Nanobody variants against a DUF7793 protein from Saprospira

The target was a DUF7793 domain-containing protein from Saprospira, and the sequence used may represent just one domain of it.

Target sequence: MEKQLPWGKMYLQNGVFICDIAKGAHIDVAEMDIWADTAAEFSAGQPFTFVVNLSDMKSVSKEARRLKVYDDERLHIIAGAIQIKSVLSKMLANFFLQMNKIPSPIKIFNEREKALAWLANLEKDYKN

The binder was a nanobody of 112 residues, numbered here sequentially along the chain, as is the target, rather than by an antibody scheme.

Starting design: EVQLVESGGGLVQAGGSLRLSCVASGIPDGLDQVAWYRQPPGNERDWVATIIDDFKLYADSVKGRFTVSRDNAKNTLYLQMNSLEPEDTATYYCWDMFRNIWGQGTLVTVSS

Predicted complex (target, then binder):
């Protein structure tokens, strides 16, 4: 399952919902809504883990930073991983402050393999 | 219970240095995603530096002057502050980003 958009690519890999943000992308509420719709479609109402790769993102709007997608009743999020590069902006620092309002575990990684390993452990614990 | 306790704040003259510590208790896996924030008098809390694994990130205002580091054996996060200026005057907080736990803060005052 895969969806390609100008601002990013979304797909399932070994049951993990992955979103790779395109280079130079600006993320607003509309992009977040599409992410939520796609997550609901690909998860088919089941609990899921996700990765969002922000490494090449240009910006995210103030409204999108509020992460209202976590209020979406269709989404049953077990845990999420945010992938970043070594370069951080004030925008990403402010995004991290908003993450502490999210009820599901969210953790930041600079390597995909570490993110996937962490998510696999949390998914295993959830199923017990 | 997880607790974060900052220390090392105080009064220092401009151009001076301080080393802040943030000691964590109740964290069996150690500190892995932690940040320093500061709140200048009468202002909002502002980001200073973050450490995630070996990955260190700094606000532009402190790059080259501040260094974040971690000692996993002591469950301690450090902030080395060099070339201090009066604008660095603030209460400095450490934050466990994953557990959403803040320390109570340590005051740094930089005099002219």
């Amino acid at each position: 399952m895969e969806k390609q958009l100008p601002w990013g690519k979304m797909y399932l890999q070994n049951g993990v919902f992955i979103c790779d943000i395109a280079k130079g992308a600006h993320i607003d509420v509309a992009e977040m809504d599409i992410w939520a719709d796609t997550a609901a479609e690909f998860s088919a109402g089941q609990p899921f883990t996700f990765v969002v790769n922000l490494s090449d993102m240009k910006s995210v709007s103030k409204e999108a930073r509020r992460l209202k997608v976590y209020d979406d009743e269709r989404l049953h999020i077990i845990a999420g991983a945010i992938q970043i590069k070594s370069v951080l902006s004030k925008m990403l620092a402010n995004f991290f402050l908003q993450m502490n309002k999210i009820p599901s575990p969210i953790k930041i990684f600079n390597e995909r393999e570490k993110a996937l390993a962490w998510l696999a452990n949390l998914e295993k614990d959830y199923k017990n | 219970e997880v607790q974060l306790v900052e220390s090392g704040g105080g009064l220092v003259q401009a151009g001076g240095s301080l080393r802040l510590s943030c000691v964590a208790s109740g964290i069996p896996d150690g500190l892995d995603q932690v940040a320093w924030y500061r709140q200048p008098p009468g202002n909002e809390r502002d980001w200073v530096a973050t450490i995630i694994d070996d990955f260190k990130l700094y606000a532009d205002s402190v790059k080259g002057r501040f260094t974040v580091s971690r000692d996993n054996a002591k469950n301690t996060l450090y902030l080395q502050m060099n070339s201090l200026e009066p604008e660095d005057t603030a209460t400095y907080y450490c934050w466990d980003m994953f557990r959403n736990i803040w320390g109570q803060g340590t005051l740094v005052t930089v005099s002219s």

The site on the target comprised a loop from Ile84 to Ser89, a helical stretch from Lys90 to Asn100, and a loop leading into the strand from Ile106 to Phe109, with Asn110, Lys114 and Trp118 nearby. All structures and binding effects here were computed, not measured, and may be mistaken. Each variant was made from the working design, the best one so far, and compared with it. Mutations always refer to the binder.

Ile52→Leu, in CDR2, was predicted to bind worse. The isoleucine had rested against target Ile108, and the variant gave no reliable pose to compare. Since these side chains are isomers, shape probably mattered more than hydrophobicity. The starting design remained the working design.

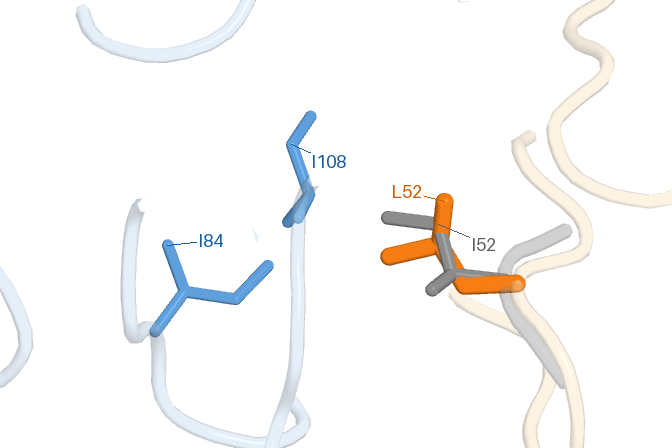
Ile52→Leu near target Ile84 and Ile108, with the old side chain gray, the new one orange and target residues blue, as in all the close-ups. Dashes in these pictures mark polar contacts in a single prediction; the description keeps to bonds found in a majority of the models.

Phe55→Gln, also in CDR2, was predicted to be severely damaging and was dropped. The ring had lain against target Ile84, Lys85, Ser86 and Asn110. The variant could not be placed with confidence, but a flexible amide would plausibly cover that surface less well than a broad ring.

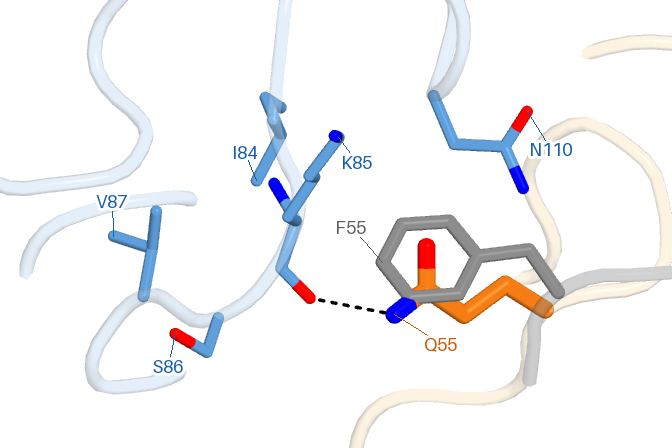
Phe55→Gln with target Ile84 to Val87 and Asn110.

In CDR3, Phe98→Ile was predicted to be tolerated, leaving binding about the same. Phenylalanine had touched target Pro105, Ile106, Lys107 and Trp118, whereas isoleucine reached only Lys107. The contacts did not explain why this loss cost so little. With no gain, phenylalanine stayed.

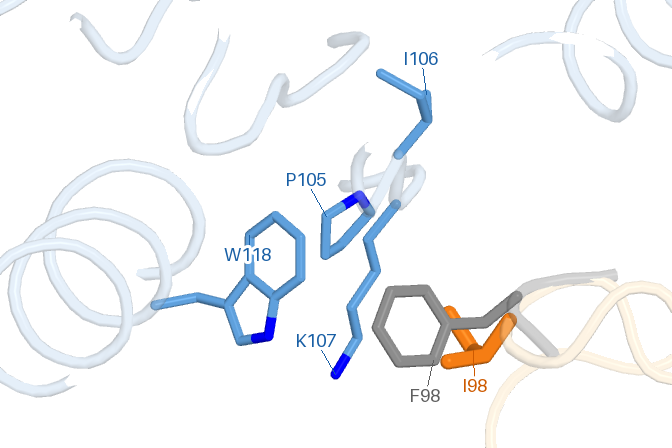
Phe98→Ile with target Pro105, Ile106, Lys107 and Trp118.

At the same position, Phe98→Arg was predicted to weaken binding and was not kept. No dependable pose emerged. A positive charge may have been unwelcome beside target Lys107 and the nonpolar Pro105, Ile106 and Trp118.

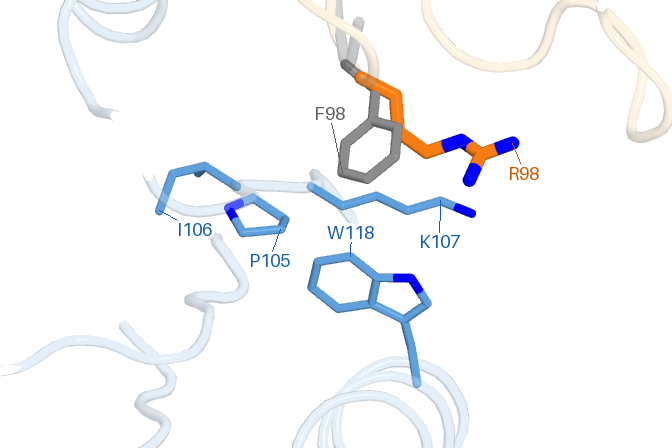
Phe98→Arg beside target Pro105 to Lys107 and Trp118.

For Leu57→Arg, in CDR2, the prediction was worse binding. Leucine had sat against target Ser86, Val87 and Leu88. The variant's pose was uncertain, though this largely nonpolar stretch of loop would presumably offer little to compensate for burying a charge. Leucine was retained.

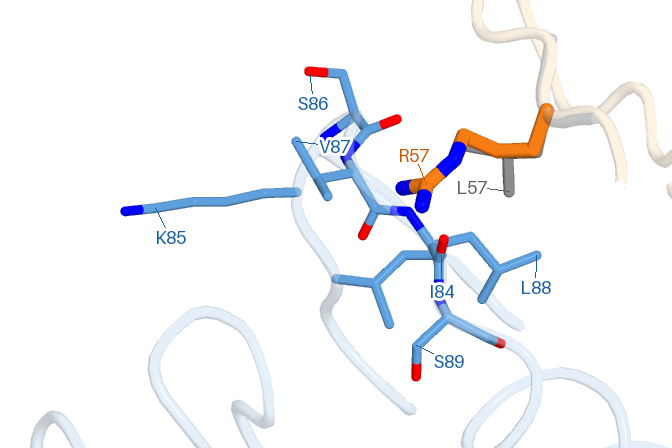
Leu57→Arg, laid onto the earlier design's pose, with target Ile84 to Ser89.

Asn100→Arg, in CDR3, was predicted to be advantageous. The binder's asparagine had hydrogen-bonded to the target's own Asn100, including its backbone. Arginine still lay against that residue but hydrogen-bonded instead to the backbone of target Ile102 and Ser104. Its long reach and hydrogen-bond donors likely suited the loop's exposed carbonyls. This variant became the working design.

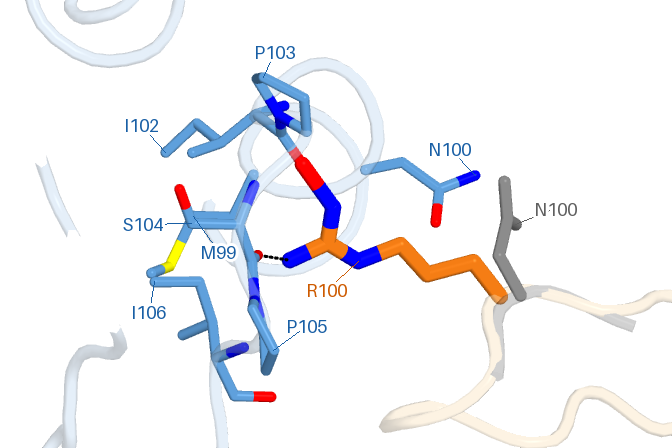
Asn100→Arg with target Met99, Asn100 and Ile102 to Ile106.

Phe55→Trp was predicted to bind about as well as the working design. Tryptophan kept the contacts with target Ile84 and Asn110 and exchanged Ser86 for Lys85, while binder Leu57 lost touch with target Val87. One aromatic ring apparently could stand in for another, but it brought no benefit and was not adopted.

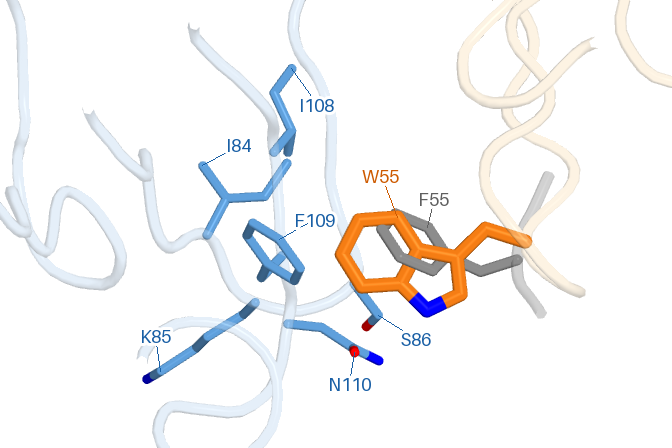
Phe55→Trp with target Ile84 to Ser86 and Ile108 to Asn110.

In CDR1, Gln33→Tyr was predicted to bind far worse and was discarded. Glutamine had lain along target Lys107 and Ile108 and hydrogen-bonded to the Ile108 backbone. The variant lacked a trustworthy pose, but a bulky ring may have crowded the strand while giving up the amide's bond.

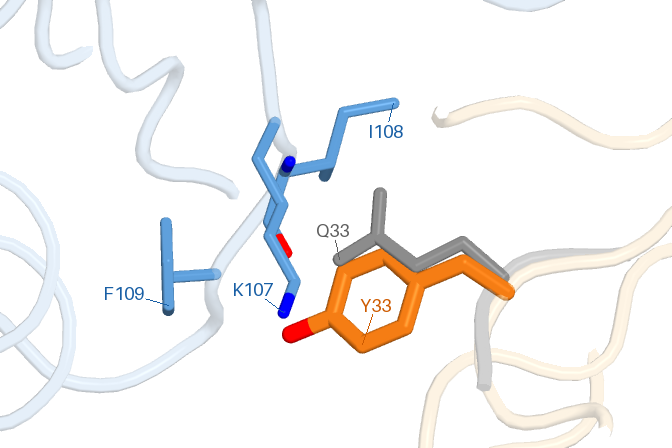
Gln33→Tyr, laid onto the earlier design's pose, with target Lys107, Ile108 and Phe109.

Gln33→Asn was predicted to bind better. Asparagine preserved both the packing and the backbone hydrogen bond at target Ile108, although neither it nor binder Phe98 now touched target Lys107. The shorter amide may have made the same bond with less flexibility to lose. Asn33 joined Arg100 in the working design.

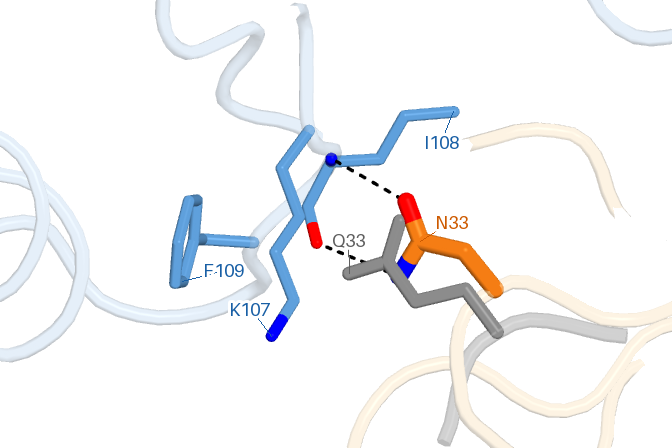
Gln33→Asn with target Lys107, Ile108 and Phe109.

Arg100→Tyr was predicted to be highly damaging, so arginine stayed. It had been touching target Asn100 and Ile102 and bonding to the backbone of Ile102 and Ser104. No convincing pose was found for tyrosine, whose rigid ring and lone hydroxyl probably could not reproduce those bonds.

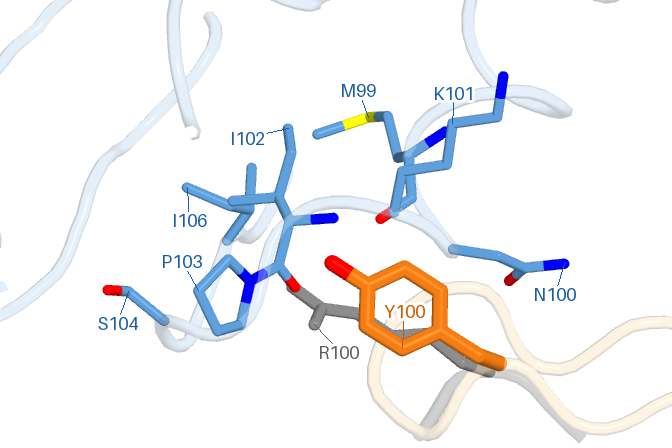
Arg100→Tyr, laid onto the earlier design's pose, with target Met99 to Ser104 and Ile106.

With Met97→Ala, in CDR3, predicted binding became much worse. Methionine had nestled among target Phe96, Met99 and Ile108. The variant's placement was unreliable, but trimming the side chain to a methyl group would be expected to leave a gap in this hydrophobic cluster. The mutation was dropped.

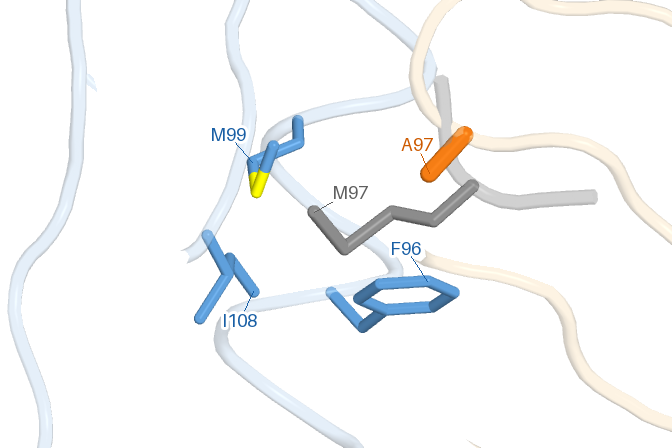
Met97→Ala with target Phe96, Met99 and Ile108.

Asp53→Gln, in CDR2, was predicted to be damaging. Aspartate had sat against target Lys114. Glutamine instead touched target Phe109 and Asn110 and hydrogen-bonded to the Asn110 backbone, while binder Ile52, Phe55 and Phe98 gained contact with target Ile84, Lys85 and Lys107, respectively. Losing the negative charge beside Lys114 may have outweighed these additions. Aspartate was kept.

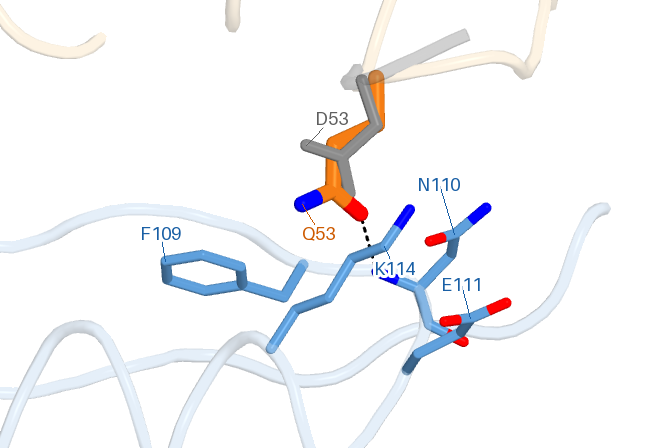
Asp53→Gln with target Phe109, Asn110, Glu111 and Lys114.

Phe98→Tyr was predicted to be tolerated, with essentially no change in binding. Tyrosine held the contacts with target Pro105, Ile106 and Trp118 and added Lys107. Together with the isoleucine and arginine variants, this suggested a position that accepted various uncharged, largely hydrophobic side chains. The working design was unchanged.

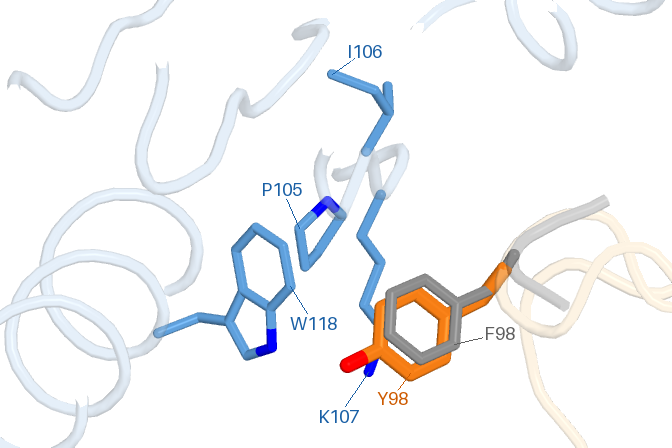
Phe98→Tyr with target Pro105, Ile106, Lys107 and Trp118.

Ile52→Leu, now made alongside Asn33 and Arg100, was predicted to bind far worse and was again set aside. Isoleucine had contacted target Ile108 and Phe109. Leucine kept Ile108 but traded Phe109 for Ile84, and binder Met97 lost contact with target Phe96. Moving the side chain's branch point may thus have disturbed packing beyond the mutated position.

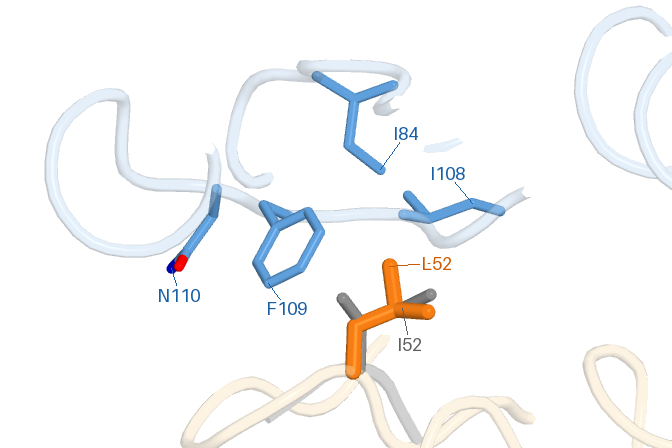
Ile52→Leu with target Ile84, Ile108, Phe109 and Asn110.

The prediction for Phe55→Arg was much worse binding. Phenylalanine had covered target Ser86 and Asn110. Arginine lost Ser86 but touched and hydrogen-bonded to Asn110, and binder Asp53 gained a bond to that residue's backbone. As with glutamine here, polar chemistry seemed a poor substitute for an aromatic face, and phenylalanine stayed.

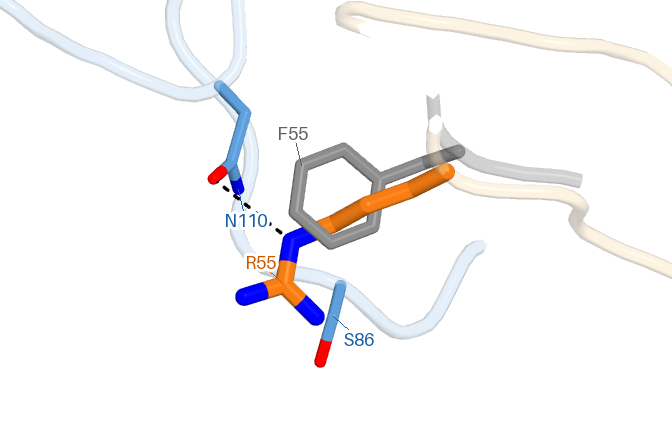
Phe55→Arg with target Ser86 and Asn110.

Leu57→Tyr was predicted to be advantageous. Tyrosine retained leucine's contacts with target Ser86, Val87 and Leu88, extended to Ile84, and hydrogen-bonded to the Lys85 backbone and to Asn110. Binder Trp47 and Phe98 also gained contact with target Lys90 and Lys107, respectively. Unlike arginine, tyrosine offered nonpolar packing with an uncharged polar tip, which likely suited this loop. The mutation was carried forward.

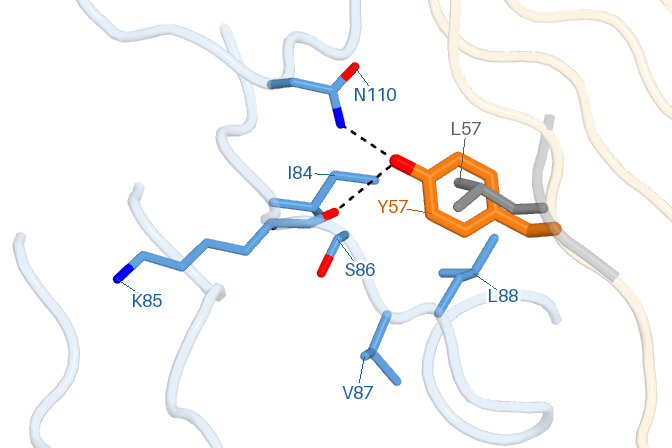
Leu57→Tyr with target Ile84 to Leu88 and Asn110.

The best design overall was therefore Gln33→Asn/Leu57→Tyr/Asn100→Arg. It was predicted to bind far better than the starting design, with moderate confidence in its modelled interface.

Final design: EVQLVESGGGLVQAGGSLRLSCVASGIPDGLDNVAWYRQPPGNERDWVATIIDDFKYYADSVKGRFTVSRDNAKNTLYLQMNSLEPEDTATYYCWDMFRRIWGQGTLVTVSS

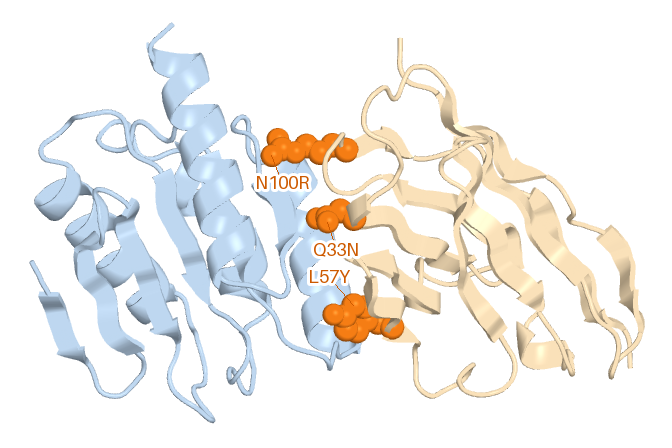
The whole final complex, with the target pale blue, the binder pale orange and the side chains that differ from the start as orange spheres.

Taken together, the predictions favored a hydrophobic center with well-placed hydrogen bonds around it. Binder Met97 and the beta-branched Ile52 supplied nonpolar packing around target Phe96, Ile108 and Phe109. Binder Tyr37, Trp47, Trp95 and Trp102 lined the target's helical stretch, and Asp46 paired with target Lys90, although none of these was varied.

Around that center, the predictions favored a short amide at binder position 33 for the target's Ile108 backbone, arginine at 100 for the Ile102 and Ser104 backbone, and aspartate at 53 for a salt bridge with Lys114. The target's Ile84 to Leu88 loop and Asn110 were best served by an aromatic ring at 55 and tyrosine at 57, while 98 accepted phenylalanine, tyrosine or isoleucine. The predictions argued against arginine at 55, 57 or 98, glutamine at 53 or 55, tyrosine at 33 or 100, leucine at 52 and alanine at 97, even where a substitution brought new contacts.